Fitting a nanobody to a ubiquitin-like domain

The surface this nanobody covers consists mostly of strands, where nonpolar side chains lie among lysines and asparagines. It belongs to a ubiquitin-like domain-containing protein from an unclassified Candidatus Arthromitus.

Target: MVYIQVCIPEKNRIYDFKISTQLNIATLKSLILEAVYNVKYDNEFIRENYLFLSFNDNKKLEDDLTIDDYAIHNGEKFLLI

Starting nanobody: QVQLQESGGGLVQAGGSLRLSCTASGRISRIRLHGWFRQAPGKDREFVAAILTYGNYEDNAGSVKGRFTISRDNAKNTVYLQMNSLKPEDTAVYYCAAITLDEEDPDSWRIYWGQGTQVTVSS

Predicted complex (target, then binder):
């Protein structure tokens, strides 16, 4: 489990999440969006409409890679747009 | 600590074009993202387009891809949104946004918004 912070500007808010390091980025985006918007979007909609960006590494995270693949540690900061 | 000045909104017929601009001032060295969101009546604010300041990365929301282009004038700290082939569903208040982060200051993580500029697309 790792603790991350995610800025969601559409909600004008920064959220805290505790997540499994085994999740891939596509699943992570889906879980965050469900928690924040209370809607289960399909994966193609999410892929087309939402990016997951790392502020610590200044890069977009790829949907099919995992938290473990990026060696993410507690307190890292992300943007979901 | 960041001020955003927007211009360029207005009324336009479907199929028309508008160009929005947003100039950032203040502590601009901390800006990590500079771009545009929009909010139609009764809807949540949604992403339109943005530029990441540390990677020449730019992207557009799927609903506007191929029609809107974001660009930046680094000397003026200004981003532009060129909106082409406008549709009535593009009608919204368009907000300039800047997201700051200074990794030496954990409290620097902030979202700044412009006052908004109305874009109205008539059929």
């Amino acid at each position: 489990m790792v603790y991350i912070q995610v800025c969601i500007p559409e909600k004008n808010r920064i959220y805290d999440f505790k997540i499994s390091t085994q999740l891939n980025i596509a699943t992570l985006k889906s879980l965050i969006l469900e928690a924040v918007y209370n809607v289960k979007y399909d994966n193609e909609f999410i892929r087309e409409n939402y990016l997951f960006l790392s502020f610590n590494d200044n890069k977009k995270l790829e949907d099919d890679l995992t938290i473990d693949d990026y060696a993410i540690h507690n307190g890292e900061k992300f943007l979901l747009i | 600590q960041v001020q955003l000045q927007e211009s360029g909104g207005g009324l336009v017929q479907a199929g028309g074009s508008l160009r929005l601009s947003c100039t950032a001032s203040g502590r601009i060295s901390r800006i990590r993202l500079h771009g545009w969101f929009r909010q139609a009546p009764g809807k949540d604010r949604e992403f339109v387009a943005a530029i990441l300041t540390y990677g020449n990365y730019e992207d557009n929301a799927g609903s506007v891809k191929g029609r809107f282009t974001i660009s930046r004038d680094n000397a003026k700290n200004t981003v532009y949104l060129q909106m082409n082939s406008l549709k009535p569903e593009d009608t919204a208040v368009y907000y300039c946004a800047a997201i700051t982060l200074d990794e030496e200051d954990p409290d620097s993580w902030r979202i700044y918004w412009g006052q908004g500029t109305q874009v109205t697309v008539s059929s």

Structures and outcomes alike are computed, with each effect coming from a comparison of predicted interfaces rather than a measurement. Numbering runs sequentially along each chain, and the CDRs are the nanobody's binding loops. Each step makes several replacements in the template, the best design so far, and is judged against it.

Step 1. What do L33R, Y57W and W109H do together? In the binder, CDR1's Leu33 grazes target Leu79 and Ile81, CDR2's Tyr57 rests on target Leu51, and CDR3's Trp109 covers target Gln5, Cys7, Ile14, Phe55 and Lys77.

Result: The variant is a far poorer predicted binder. It cannot be placed reliably on the target, so contacts offer no explanation.

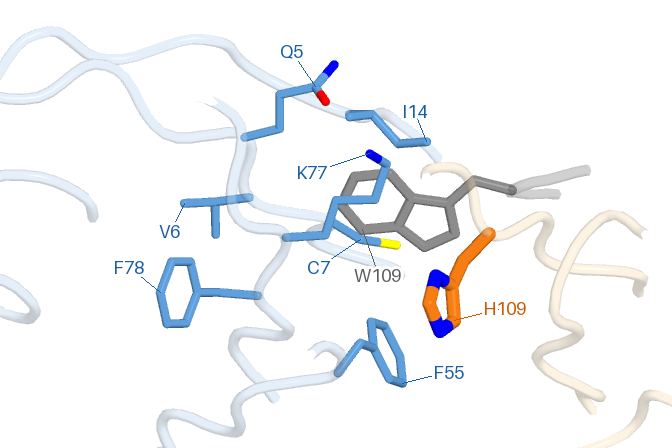
W109H, overlaid on the template's pose, near target Cys7, Ile14, Phe55 and Lys77, with the old side chain gray, the new orange and target residues blue. The close-ups each come from a single predicted structure, whose polar contacts are dashed; the text goes by what most predictions agree on, which may be fewer bonds.

Step 2. How do I99F and W109M fare? Both lie in CDR3, where Ile99 touches target Phe55 and Leu79, and Trp109 covers the patch around target Ile14.

Result: The predicted effect is strongly negative. Phe99 adds target Cys7 and Pro9, while Met109 gives up target Gln5. A ring may be too bulky at 99, despite its wider reach.

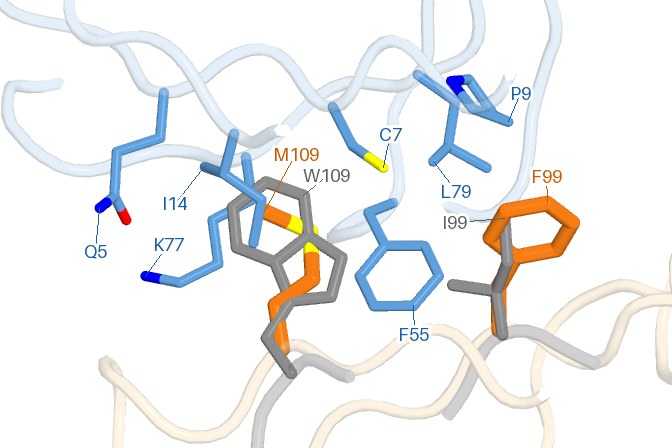
W109M and I99F among target Cys7, Pro9, Ile14, Phe55 and Leu79.

Step 3. What follows from R32Y with W109L? CDR1's Arg32 lies against target Phe55 and hydrogen-bonds to its backbone and to target Asn58. Binder Trp109 also meets Phe55.

Result: The pair is predicted to boost binding greatly, and both replacements enter the template. Tyr32 hydrogen-bonds to the backbone of target Ser54 and rests against target Phe55, Asn58 and Leu79. Leu109 retains target Ile14, Phe55 and Lys77, and the backbone of binder Pro106 gains a hydrogen bond to that lysine. Tyrosine may suit this partly nonpolar site, and a smaller residue at 109 may let CDR3 settle, but their contributions cannot be separated.

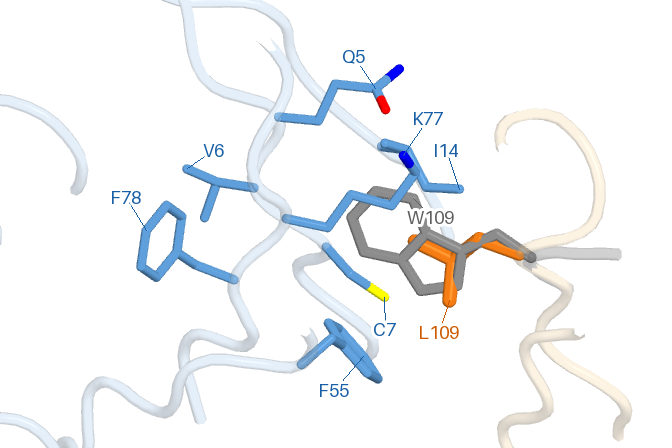
W109L beside target Cys7, Ile14, Phe55 and Lys77.

Step 4. What happens with the larger side chains of L33F and Y57W? Binder Leu33 skims target Leu79 and Ile81, and Tyr57 leans on target Leu51.

Result: This design underperforms badly in silico. Phe33 presses on both of the leucine's neighbours, but Trp57 only brushes target Lys60. Binder Tyr32 loses target Asn58, and framework Phe47 loses its backbone hydrogen bond to target Glu10, suggesting that added bulk shifts the binder.

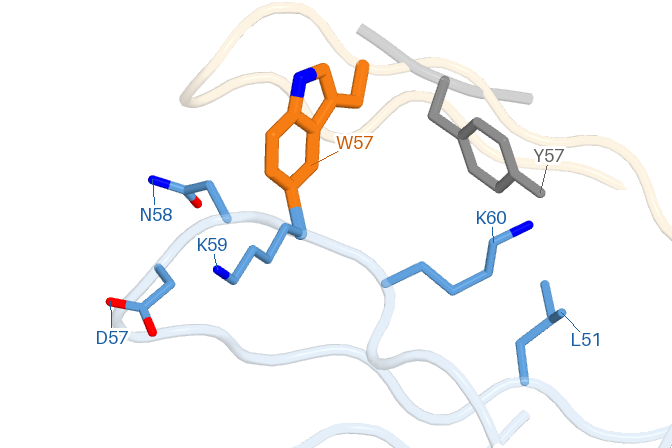
Y57W near target Leu51, Asn58 and Lys60.

Step 5. What comes of Y32Q and D107S? Binder Tyr32 engages target Ser54, Phe55, Asn58 and Leu79, while CDR3's Asp107 has no consistent target partner.

Result: Predicted binding diminishes sharply. Gln32 keeps only target Phe55, although the Ser107 backbone hydrogen-bonds to target Gln5. CDR2 contacts rearrange, and framework Phe37 and Phe47 lose interactions with target Glu10. Removing the ring at 32 plausibly unsettles the interface.

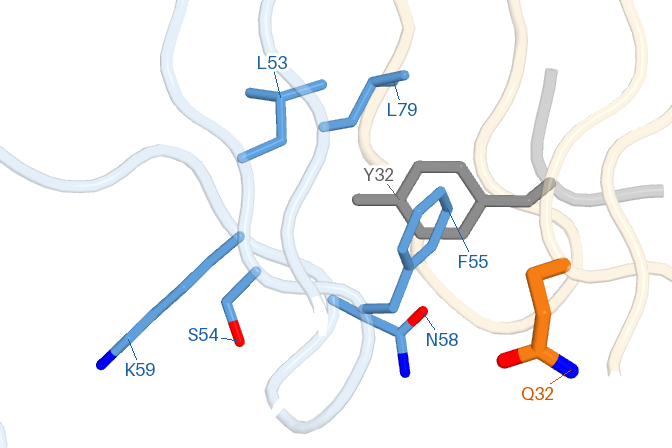
Y32Q beside target Ser54, Phe55, Asn58 and Leu79.

Step 6. How does the template respond to L52R and L109I? CDR2's Leu52 touches target Ile81, and Leu109 sits against target Ile14, Phe55 and Lys77.

Result: The predicted effect is large and negative, with no dependable placement of the binder. A charge beside nonpolar target Ile81 could be costly, but there are no contacts to confirm it.

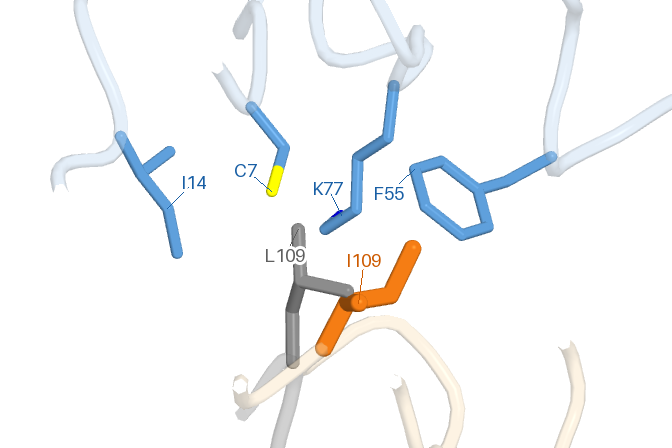
L109I, overlaid on the template's pose, with target Cys7, Ile14, Phe55 and Lys77.

Step 7. What about the nonpolar replacements L33A, I99M and L109I? Binder Leu33 lightly touches target Leu79 and Ile81, Ile99 now meets target Pro9 and Phe55, and Leu109 meets target Ile14, Phe55 and Lys77.

Result: Together they give a much poorer predicted binder. Ala33 merely grazes target Leu79, Met99 trades target Phe55 for Leu79, and Ile109 adds target Cys7. Binder Tyr54 leaves target Asn58. Since all the new residues are nonpolar, shape probably matters here.

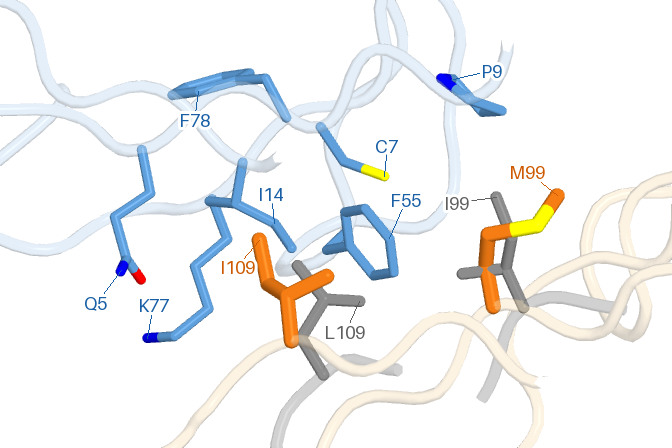
L109I and I99M among target Cys7, Pro9, Ile14 and Phe55.

Step 8. Where do Y54E, D59S and L101F lead? In CDR2, Tyr54 contacts target Asn58 and Asp59 contacts target Leu51. CDR3's Leu101 lies against target Phe55 and Lys77.

Result: The variant underperforms in silico. Glu54 and Phe101 find no lasting partners, and Ser59 hardly reaches target Leu51. Binder Tyr57 moves from that leucine to target Lys59 and Lys60. Lost packing is the likely cost.

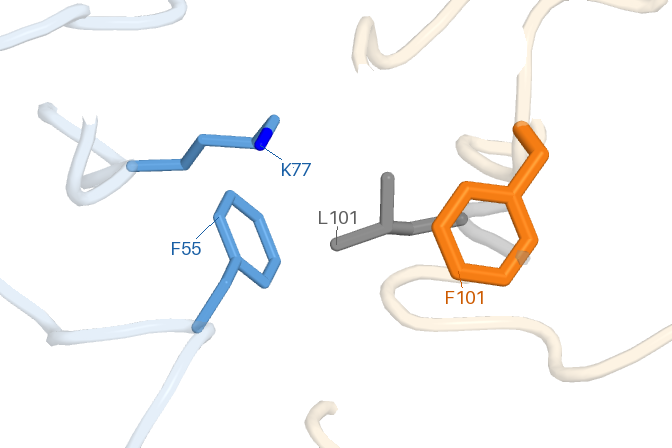
L101F with target Phe55 and Lys77.

Step 9. What is the effect of Y32W, N56H and Y57F? Binder Tyr32 hydrogen-bonds to the target's Ser54 backbone, CDR2's Asn56 grazes target Asn58, and Tyr57 touches target Leu51.

Result: They are predicted to diminish binding greatly. Trp32 spreads over target Leu53, Ser54, Phe55 and Leu79, hydrogen-bonding to target Asn58 instead. His56 makes no stable contact, and Phe57 adds target Leu53 and Lys60. Binder Tyr54 and Trp113 lose packing against target Asn58 and Asn12 respectively, so local gains may come at the expense of the overall fit.

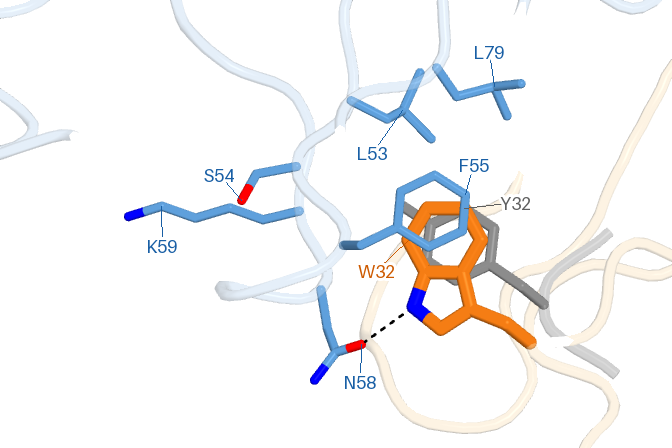
Y32W beside target Leu53, Ser54, Phe55 and Asn58.

Step 10. How do D59H and I99G compare with the template? Binder Asp59 rests on target Leu51, and Ile99 on target Pro9 and Phe55.

Result: This is a poorer predicted binder. His59 touches target Leu51 and Ile81 and hydrogen-bonds to the backbones of target Asn49 and Ile81. Gly99 loses contact, however, and binder Tyr32 and Tyr54 release target Asn58. The new hydrogen bonds apparently cannot make up for the missing packing.

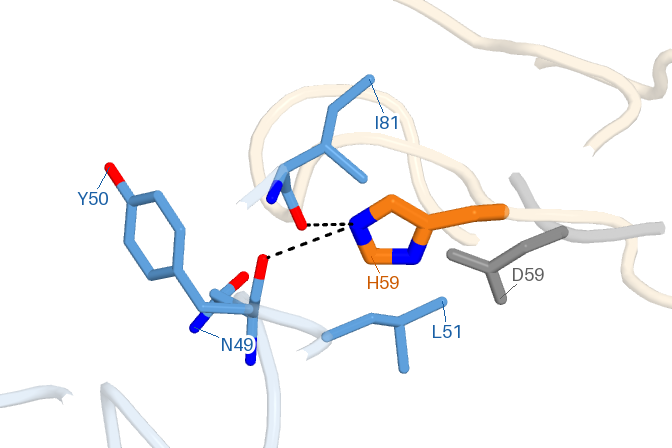
D59H near target Asn49, Leu51 and Ile81.

Step 11. What if L33F accompanies T53N? Binder Leu33 just reaches target Leu79 and Ile81, and CDR2's Thr53 sits against target Asn58.

Result: The predicted effect is heavily negative. Phe33 packs more closely with the same partners and Asn53 hydrogen-bonds to target Asn58, but binder Tyr57 loses target Leu51. As in step 4, a ring at 33 may act as a wedge.

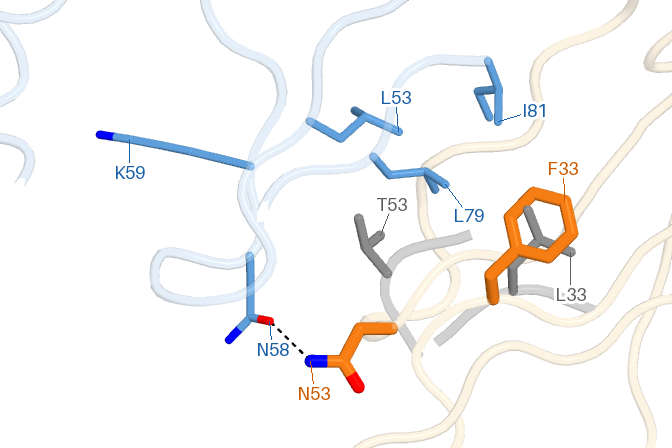
L33F and T53N with target Asn58, Leu79 and Ile81.

Step 12. What do Y57F, D107S and L109I bring? Binder Tyr57 touches target Leu51, Asp107 has no regular contact, and Leu109 meets target Ile14, Phe55 and Lys77.

Result: The design outperforms the template in silico and takes its place. Phe57 spans target Leu51 and Leu53, Ser107 brushes target Gln5 and Lys77, and Ile109 adds target Cys7. Binder Tyr32 also reaches target Leu53. Fuller nonpolar packing without extra bulk is a plausible reason. Each replacement has already appeared in a much poorer variant, so a combination's outcome is no verdict on its individual members.

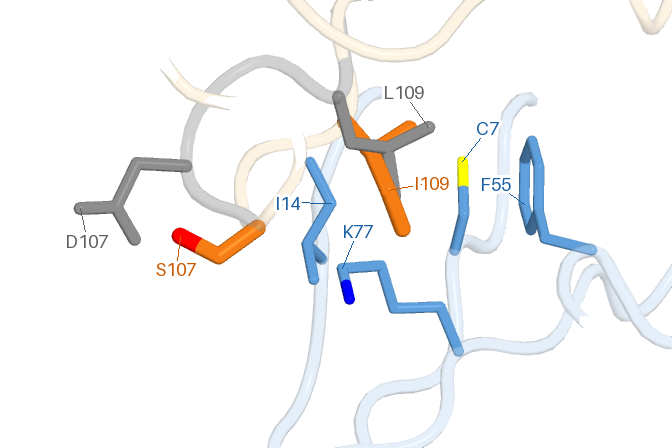
L109I and D107S near target Cys7, Ile14, Phe55 and Lys77.

Step 13. What happens with T53M, S108D and I109D? Binder Thr53 contacts target Asn58, CDR3's Ser108 skims target Lys77, and Ile109 covers target Cys7, Ile14, Phe55 and Lys77.

Result: Binding is predicted to diminish steeply. Met53 and Asp108 hold no contacts. Asp109 forms a salt bridge with target Lys77 but abandons the rest of the patch, whose nonpolar surface probably suits a carboxylate poorly.

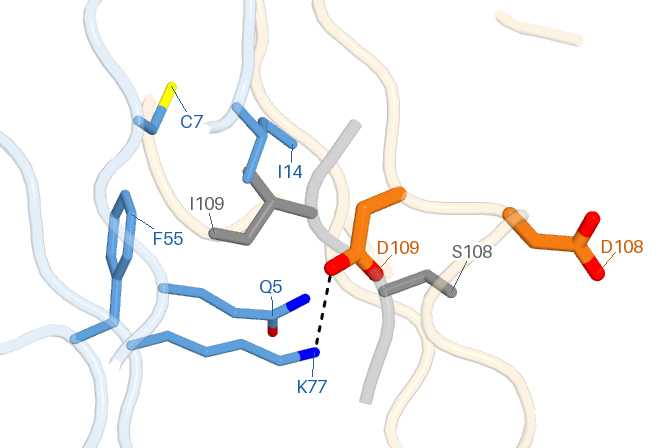
I109D and S108D beside target Cys7, Ile14, Phe55 and Lys77.

Step 14. How does Y54S fare with I109W? Binder Tyr54 leans on target Asn58, and Ile109 occupies the patch around target Ile14.

Result: The pair makes a far poorer predicted binder. Trp109 keeps the isoleucine's partners, but Ser54 and binder Thr53 lose target Asn58, and binder Ile99 loses target Pro9. Either a loosened CDR2 or crowding at 109 could be responsible.

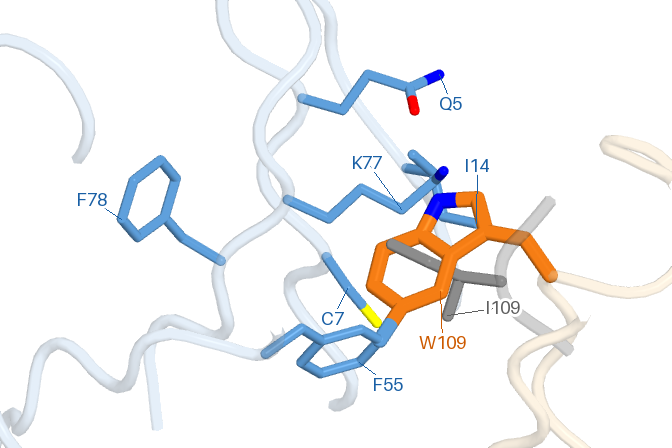
I109W among target Cys7, Ile14, Phe55 and Lys77.

Step 15. What do T53S, S107N and I109Q change? Binder Thr53 meets target Asn58, Ser107 grazes target Gln5 and Lys77, and Ile109 touches target Cys7, Ile14, Phe55 and Lys77.

Result: In silico, the variant underperforms by a wide margin. Ser53 loses contact, Asn107 stays peripheral and Gln109 lets go of target Cys7. Binder Tyr32 slips off target Leu53 and Leu79. Reduced nonpolar packing may account for the drop.

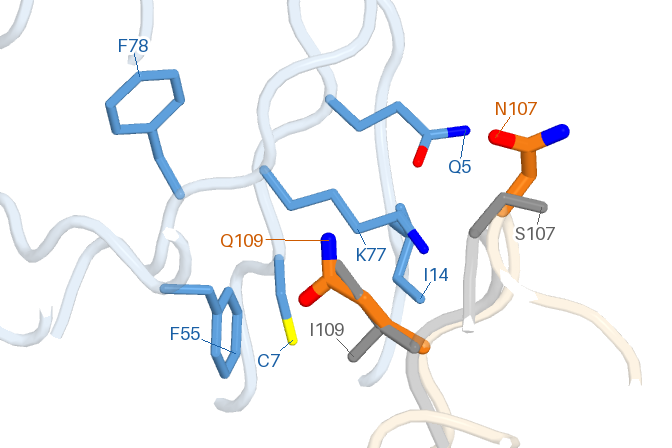
I109Q and S107N near target Gln5, Cys7, Ile14 and Lys77.

Step 16. What follows when L52R joins I109W? Binder Leu52 now only brushes target Leu79, while Ile109 lies on the patch around target Ile14.

Result: The predicted effect is strongly negative, and the binder docks differently. Arg52 forms a salt bridge with target Glu10. Trp109 moves to the region of target Leu53, Phe55 and Leu79, hydrogen-bonding to the backbones of target Ser54 and Asn58. These contacts seem to belong to a less favorable arrangement overall.

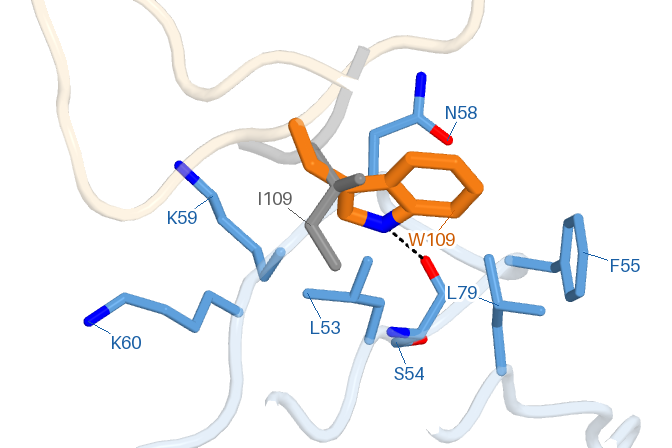
I109W, with the template overlaid on the variant's pose, near target Ser54, Phe55, Asn58 and Leu79.

Step 17. How does the aromatic set Y32H, T53W and I109Y do? Binder Tyr32 covers target Leu53, Ser54, Phe55 and Leu79, Thr53 touches target Asn58, and Ile109 sits by target Cys7 and Ile14.

Result: It is a much poorer predicted binder. Trp53 hydrogen-bonds to target Asn58, and Tyr109 to the backbones of target Cys7 and Phe78. His32 retains only target Phe55, though, and binder Ile99 loses target Pro9. Those losses may outweigh the new bonds.

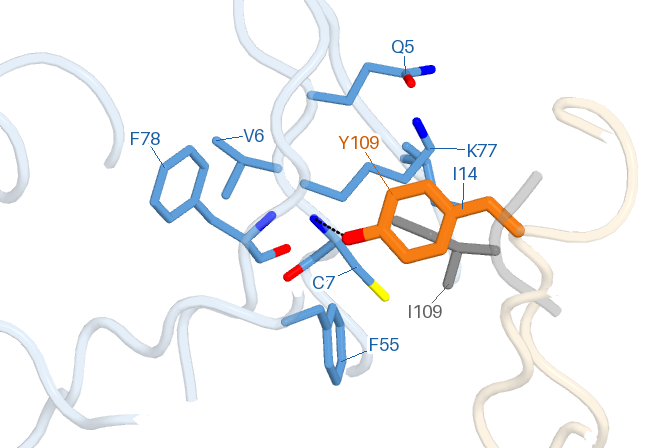
I109Y with target Gln5, Cys7, Ile14 and Phe78.

Step 18. What comes of Y32V, N56Y and I109D? Binder Tyr32 hydrogen-bonds to the target's Ser54 backbone, Asn56 lightly meets target Asn58, and Ile109 rests on target Cys7, Ile14, Phe55 and Lys77.

Result: Predicted binding diminishes greatly, and no trustworthy arrangement of the complex emerges. Losing the ring at 32 and adding charge at 109 are both suspects, though contacts cannot settle the matter.

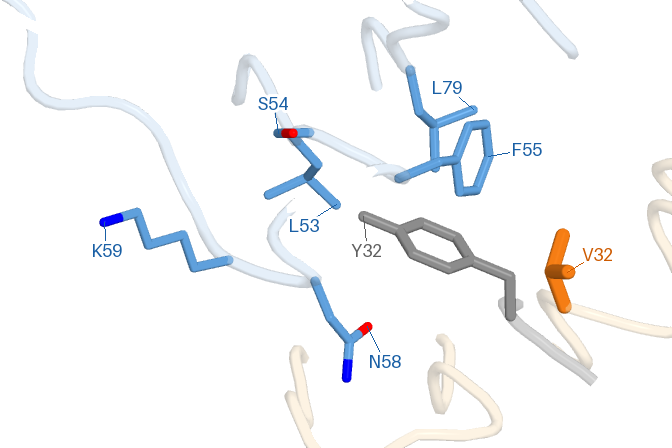
Y32V beside target Leu53, Ser54, Phe55 and Leu79.

Step 19. What is the effect of Y54I with S107V? Binder Tyr54 contacts target Asn58, and Ser107 skims target Gln5 and Lys77.

Result: Predicted binding is essentially unchanged, and the template stays. Ile54 reaches target Leu53, Phe55, Asn58 and Lys59, and Val107 settles against target Lys77. Binder Tyr32 loses target Leu53 and Leu79 and its hydrogen bond to target Ser54, so gains and losses may cancel.

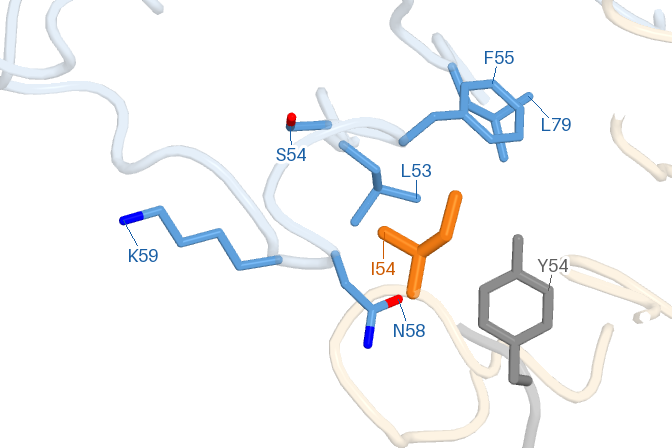
Y54I, with the template overlaid on the variant's pose, near target Leu53, Phe55, Asn58 and Lys59.

The best design overall comes from step 12 and differs from the start by R32Y, Y57F, D107S and W109I. It is a far better predicted binder than the starting nanobody, and its interface is modelled with confidence.

Final nanobody: QVQLQESGGGLVQAGGSLRLSCTASGRISRIYLHGWFRQAPGKDREFVAAILTYGNFEDNAGSVKGRFTISRDNAKNTVYLQMNSLKPEDTAVYYCAAITLDEEDPSSIRIYWGQGTQVTVSS

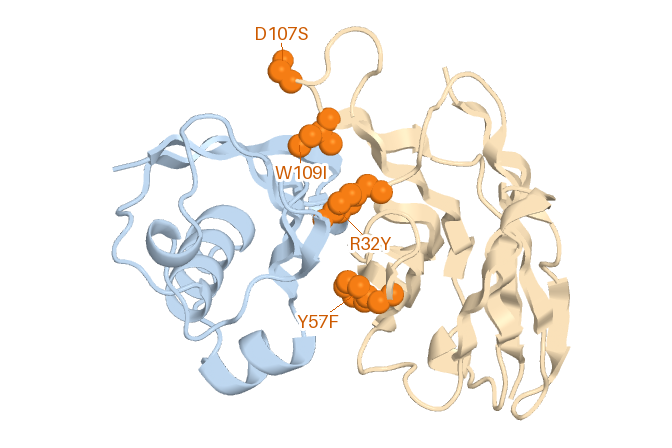
The whole final complex, with the target pale blue, the binder pale orange and the side chains that differ from the start as orange spheres.

The predictions favor a binder that surrounds target Phe55 with closely fitting, mostly nonpolar side chains, although no replacement is tested alone and each preference is an inference. At binder position 32 they favor tyrosine, which lies over target Leu53, Phe55 and Leu79 while hydrogen-bonding to the target's Ser54 backbone. At 109 they favor isoleucine or leucine against target Ile14, Phe55 and Lys77, with isoleucine also reaching target Cys7. Phenylalanine at 57 suits target Leu51 and Leu53, and the peripheral position 107 appears to accept serine or valine.

The favored design also keeps binder Ile99, Leu101 and Ile111 in CDR3, Thr53 and Tyr54 against target Asn58, and framework Phe37, Phe47 and Trp113 around target Pro9, Glu10 and Asn12. The predictions disfavor combinations that replace binder Leu33, Tyr32 or Ile99, put arginine at 52, or place an aromatic, polar or charged residue at 109. On this surface, they suggest avoiding any new hydrogen bond or salt bridge that costs existing packing.